User: What is the target, and where does the binder sit on it?

Model: It is Rpo5, a subunit of DNA-directed RNA polymerase from a Thermoplasmatota archaeon. The site spans strands, helices and loops, mixing hydrophobic patches with several arginines. All structures and binding outcomes here are computational estimates, and none has been measured.

User: The target sequence is: MGKKDEINILEHGLVPEHKLVPKEEEKEILEELKIKRENLPKIRKSDPALRQLEKVHGEINVGRIIEVKRKSRTADSAKAYRLVVKRD

The starting design, a 92-residue helical minibinder, is: SEMEVIKKIIEALDKAEELIEKDLPDYGPKIIEQMISLVYYVVYYALSGGSKEEAKEYFDENAYLLSEKTKEKISKYIEEIFDLVKLYIALQ

Each step mutates the best design so far and is compared with it. The first mutation is N62L. Binder N62, in helix 3, rests against target P41 and hydrogen-bonds to the backbone of target K42. What's the binding verdict?

Model: Strongly unfavorable: predicted binding is far weaker, so N62 stays. The variant cannot be placed on the target with confidence. Leucine's side chain cannot hydrogen-bond, which suggests that the link to the target backbone is an important anchor.

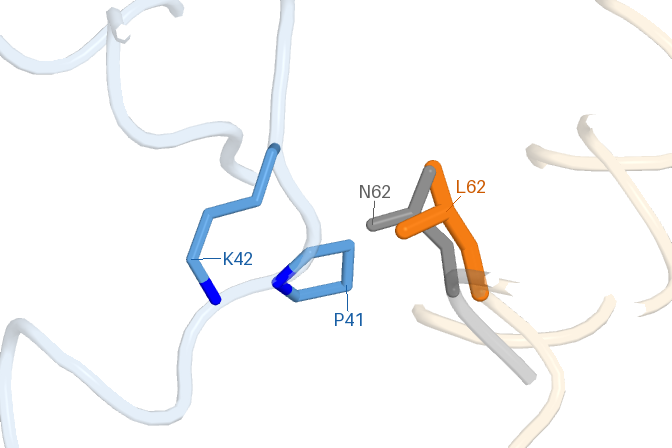
Binder N62L beside target P41 and K42, with the old side chain gray, the new one orange and target residues blue. Throughout, dashed lines are the polar contacts of just the one model drawn; a bond that most other predictions lack is treated as absent in the text.

User: Binder E17, in helix 1, only grazes target R70. Would E17F bind weaker or stronger?

Model: Weaker, by the prediction, so it is dropped. Phenylalanine also just brushes the arginine. It may be a poor trade to give up a negative charge near a positive one for a ring that finds little to cover.

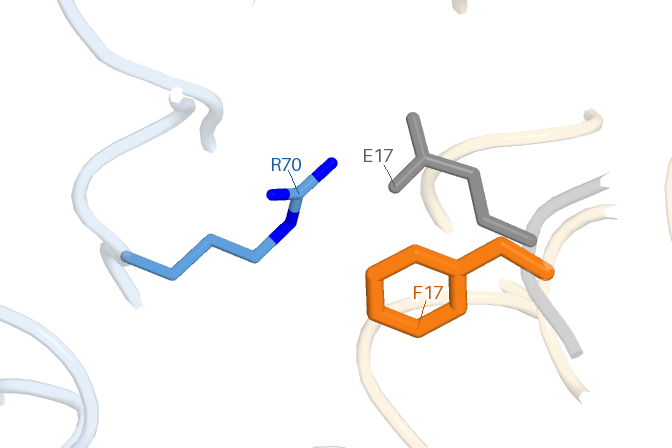
Binder E17F with target R70.

User: Binder I36, in helix 2, is also at the fringe of target R70. Does I36F bind more tightly or more loosely?

Model: More loosely in the model, and I36 is kept. The ring hardly reaches target R70, while binder E33 stops packing against that arginine. The extra bulk may disturb its neighbors.

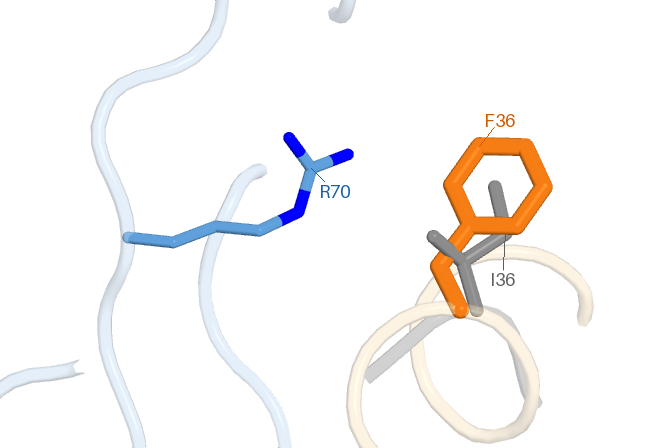
Binder I36F with target R70.

User: Binder Y88, in helix 4, has no consistent contact with the target. Any binding benefit from Y88V?

Model: No predicted benefit and no harm, so it is not adopted. Valine touches target I9, and binder I6 meets target N8, but these contacts apparently add little.

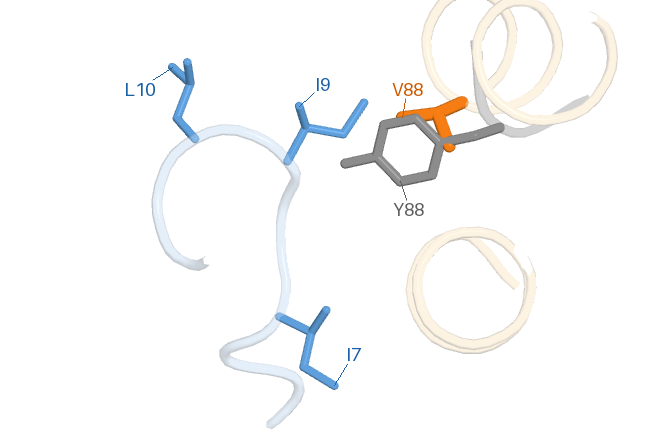
Binder Y88V with target I7, I9 and L10.

User: Binder V43, in helix 2, lies against target L14. Tell me if V43P compromises binding.

Model: No, predicted binding is intact, though with no gain V43 stays. Proline keeps the contact with target L14, which may explain the tolerance, even though proline usually strains a helix.

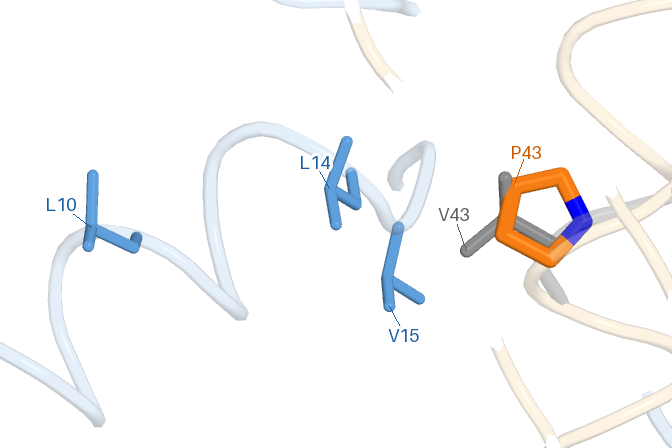
Binder V43P with target L10, L14 and V15.

User: Binder E57, in helix 3, makes no lasting target contact. What's the verdict on E57R?

Model: Favorable: stronger predicted binding, making this the best design so far. The contacts don't readily explain it. The new arginine sits near target R44, a like charge, and the contact gained is elsewhere, between binder I6 and target I9.

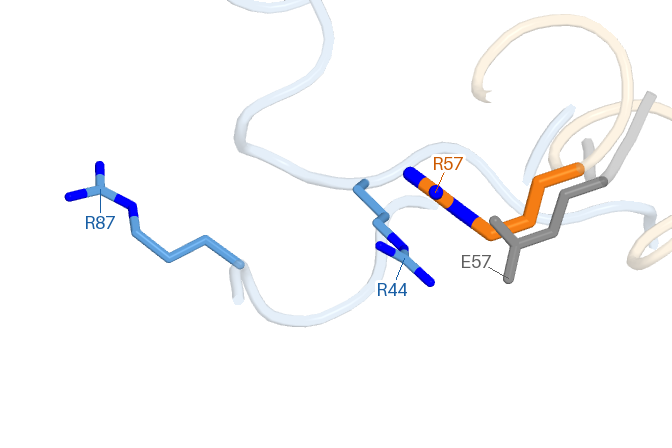
Binder E57R with target R44 and R87.

User: Binder D14, in helix 1, forms a salt bridge with target R73. Would D14E be weaker or stronger?

Model: Probably neither; the predictions are roughly equal, and D14 remains. The longer glutamate only skims target R73, so this particular bridge may be dispensable.

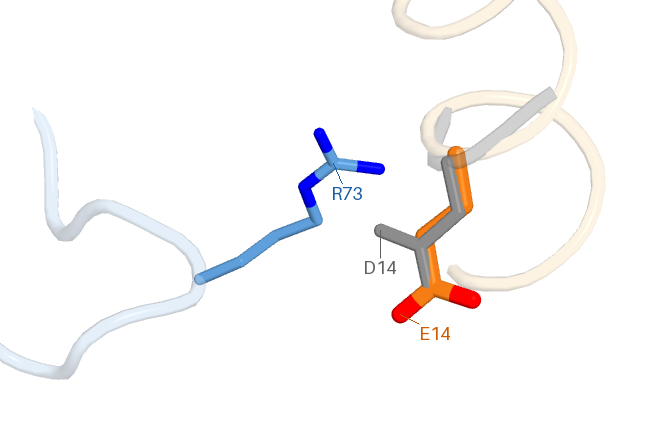
Binder D14E with target R73.

User: Binder Y58, in helix 3, hydrogen-bonds to target R82. Is binding tighter or looser with Y58D?

Model: Tighter, as computed, and Y58D joins E57R in the best design so far. Aspartate forms a salt bridge with target R82, and that charge pairing plausibly drives the gain.

The surroundings shift too. Binder L38 meets target P41, while binder Y41 contacts target V68 and moves its hydrogen bond from target D47 to target H18. Binder S37 loses a hydrogen bond to target R82, and binder Y44 leaves target P48.

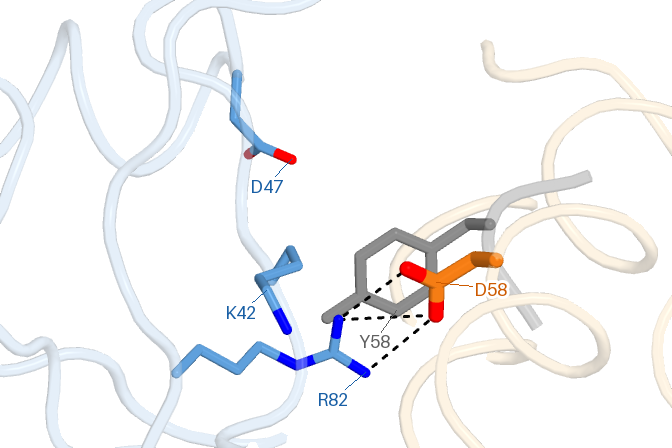
Binder Y58D with target K42, D47 and R82.

User: Binder I6, in helix 1, now touches target H12, and binder L38, in helix 2, touches target P41. Any benefit from I6M with L38I?

Model: Neither benefit nor harm is predicted, so both are left out. Both contacts persist, methionine also reaches target L14, and binder Q92 hydrogen-bonds to target N8. Losses may offset this: binder I10 leaves target L14, and target R70 loses its salt bridge with binder E17 and its packing with binder E33.

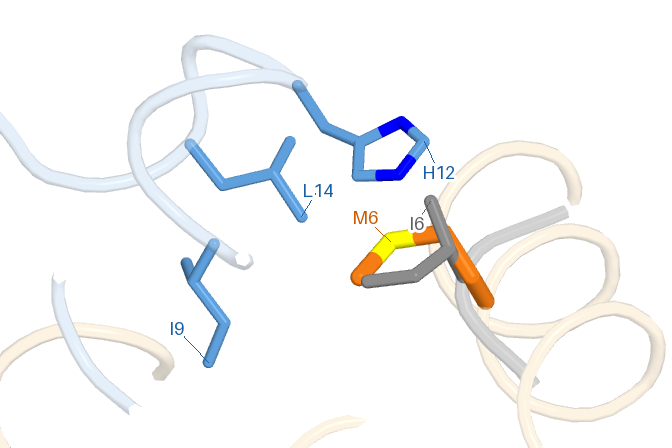
Binder I6M with target I9, H12 and L14.

User: In helix 2, binder Y41 contacts target P16, H18, V68 and R82, hydrogen-bonding to that histidine. Binder Y45 has no regular partner. Tell me if Y41H with Y45F compromises binding.

Model: It doesn't; predicted binding strengthens, and both enter the best design so far. Binder H41 hydrogen-bonds to target H18 and D47 and still rests against target R82. Binder F45 settles onto target P48, as do binder Y44 and S48, with Y44 giving up target P16 and D47. Binder I31 regains target I35.

A compact polar ring may suit the polar cluster, and a nonpolar ring the proline, but neither mutation can be credited alone.

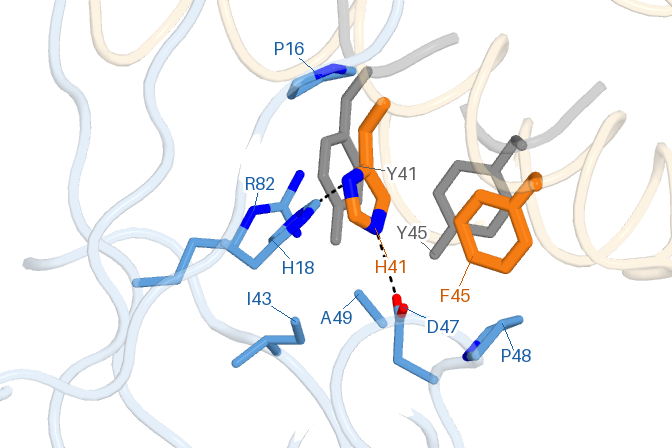
Binder Y41H and Y45F with target residues including H18, D47, P48 and R82.

User: Binder Y64, in a loop, hydrogen-bonds to the backbone of target N39. What's the verdict on Y64F?

Model: Indifferent: no real change in predicted binding, so Y64 stays. Phenylalanine lies against target L40 and P41, and binder I9 touches target L14. That packing may make up for the missing hydroxyl.

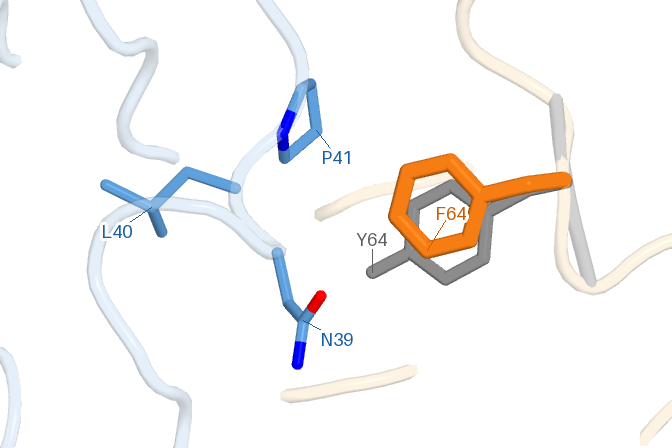
Binder Y64F with target N39, L40 and P41.

User: Binder M35, in helix 2, grazes target P41. Binder Y88 now hydrogen-bonds to the backbone of target E6 and touches target L10. Would M35S with Y88H be weaker or stronger?

Model: Probably neither; they are modelled as about equal, and the pair is set aside. Serine makes no steady contact. Histidine touches target N8 and I9 and hydrogen-bonds to the latter's backbone, while binder V85 also meets target I9. One backbone bond seems to replace another.

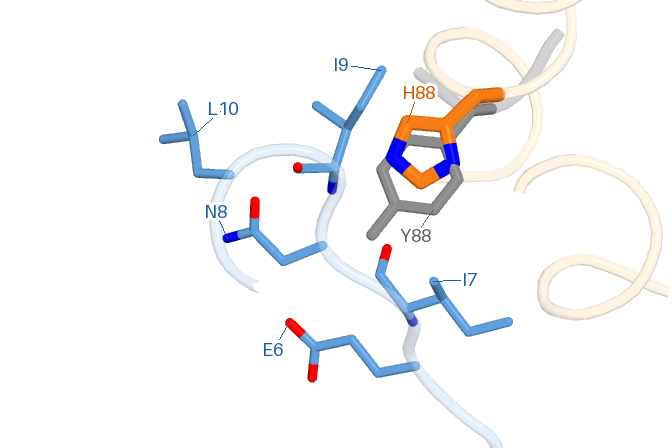
Binder Y88H with target E6, I7, N8, I9 and L10.

User: In helix 1, binder E2 has no settled contact, and binder I10 leans on target L14. Tighter or looser with E2S and I10T?

Model: Neither; the variant is expected to bind about as well and is not kept. Serine finds no partner and threonine scarcely reaches target L14, but binder I9 contacts that leucine, perhaps compensating.

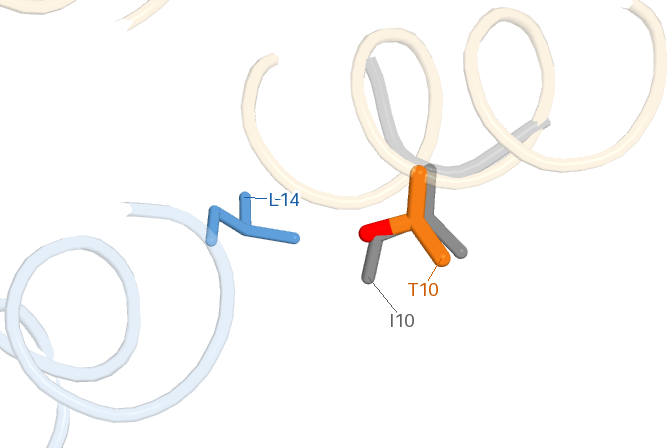
Binder I10T with target L14.

User: In helix 2, binder K30 touches target L33, and binder Y40 lies against target R70. Any benefit from K30Y with Y40E?

Model: None. The pair is a large predicted liability and is rejected. Tyrosine keeps the contact with target L33, and glutamate even forms a salt bridge with target R70. A few contacts appear elsewhere, but binder I10, I31 and E33 lose their packing with target L14, I35 and R70, respectively. That disruption may outweigh the new bridge, though either mutation could be responsible.

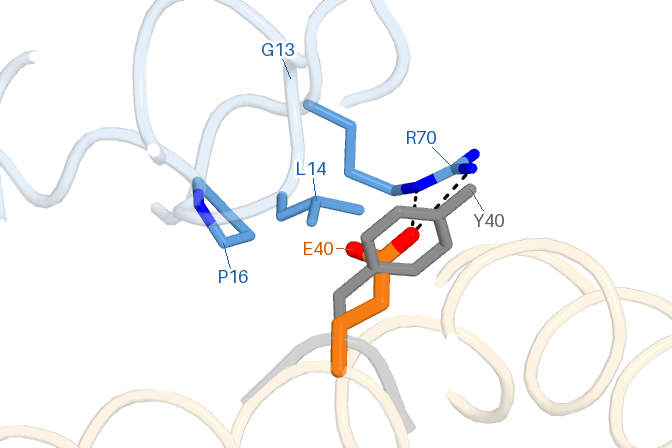
Binder Y40E with target G13, L14, P16 and R70.

User: Binder E11, in helix 1, and K56, in helix 3, have no steady target contacts. Tell me if E11D with K56L compromises binding.

Model: No, computed binding is essentially unchanged, and neither is carried forward. The new side chains don't engage the target either, which probably explains it.

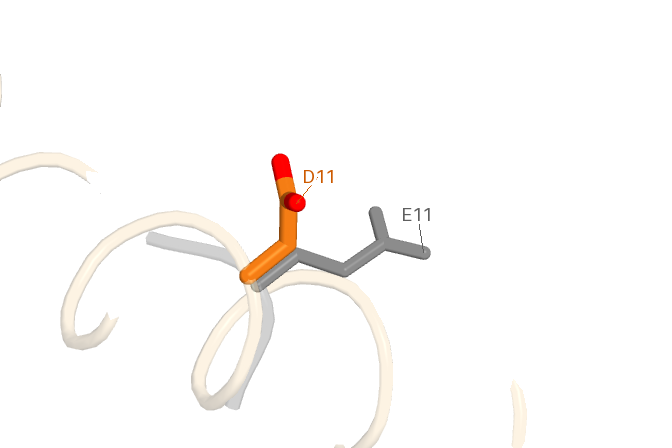
Binder E11D, with no target residue near enough to draw.

User: Binder D14 still forms its salt bridge with target R73. What's the verdict on D14E in this updated design?

Model: Indifferent again in the prediction, so D14 stays. This time glutamate keeps the bridge and rests against the arginine. Either acid seems acceptable here.

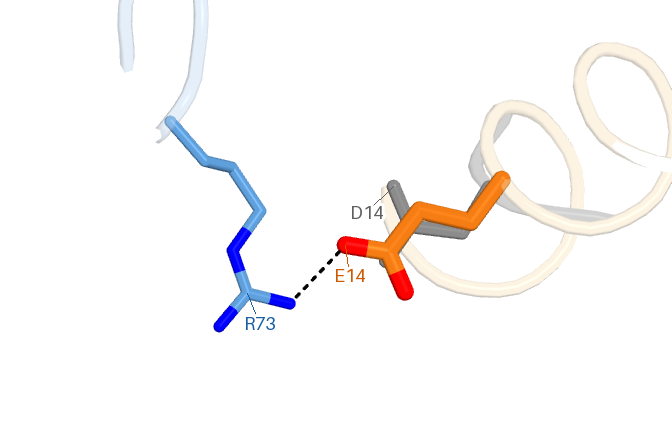
Binder D14E with target R73.

User: Would Y88F be weaker or stronger, given that binder Y88 bonds to the backbone of target E6 and touches target L10?

Model: Roughly equal, the model says, and Y88 is retained. Phenylalanine cannot make that hydrogen bond but lies along target I7, N8 and I9. This stretch appears to accommodate varied side chains.

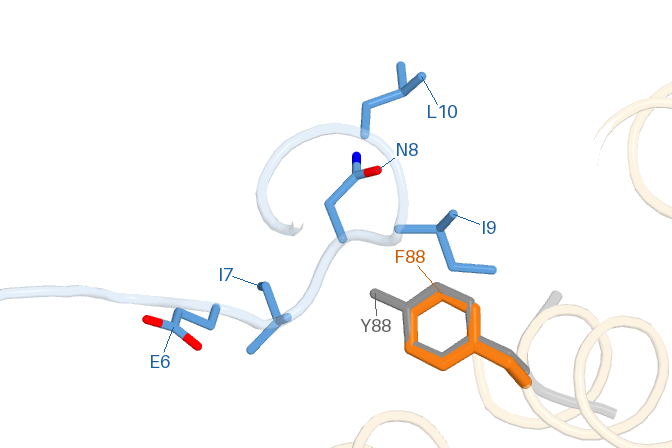
Binder Y88F with target E6, I7, N8, I9 and L10.

User: Binder D14 pairs with target R73, while binder E18, a helical turn away, has no stable contact. Tighter or looser with D14E and E18D together?

Model: Neither; predicted binding is about the same, so they are not adopted. Binder E14 touches target R73, whose salt bridges now go to binder D18 and E17, and binder K30 meets target E32. The acids on helix 1 seem able to stand in for one another.

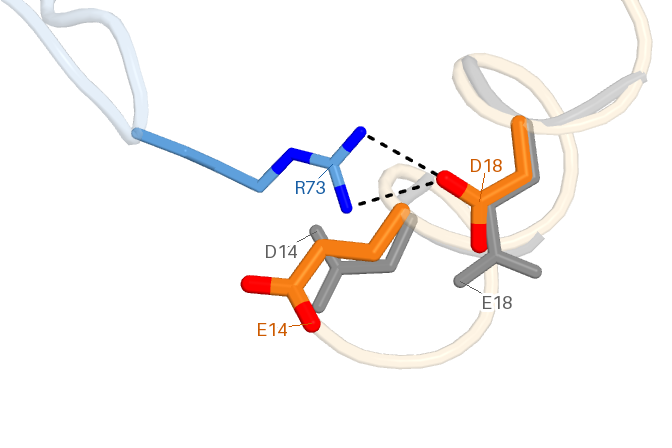
Binder D14E and E18D with target R73.

User: Which design is best overall?

Model: The one carrying Y41H, Y45F, E57R and Y58D. It has a confidently modelled interface and is predicted to bind far better than the starting design.

Its sequence is: SEMEVIKKIIEALDKAEELIEKDLPDYGPKIIEQMISLVYHVVYFALSGGSKEEAKRDFDENAYLLSEKTKEKISKYIEEIFDLVKLYIALQ

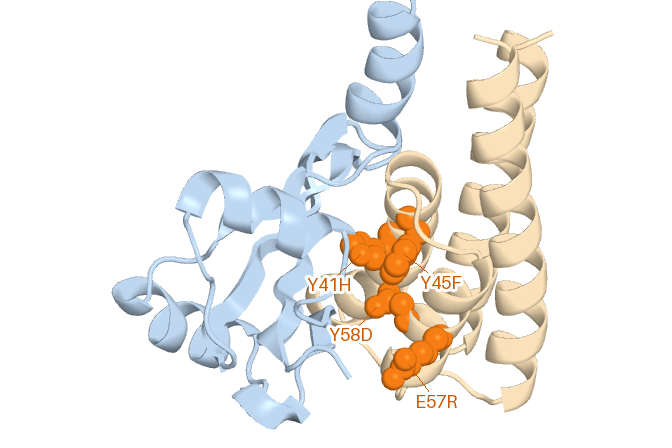
The final complex, with the target pale blue, the binder pale orange and side chains that differ from the start as orange spheres.

User: So what does this target want from a binder?

Model: The predictions favor an interface carried by helices 2 and 3. On helix 3, they favor asparagine at binder position 62 for the backbone of target K42, and aspartate at 58 for target R82. Arginine at 57 helps for unclear reasons, and binder E61 pairs with target R44 throughout the start-to-final comparison.

On helix 2, they favor histidine at 41, bonding to target H18 and D47, together with phenylalanine at 45, which joins binder Y44 over target P48. Binder Q34 bonds to the backbone of target Y81, and binder E17, E33 and Y40 surround target R70. Binder positions 14, 43, 64 and 88 tolerate the substitutions tried.

The predictions argue against leucine at binder position 62, phenylalanine at 17 or 36, and K30Y combined with Y40E. A new salt bridge alone does not guarantee a predicted gain, especially when packing around it is lost.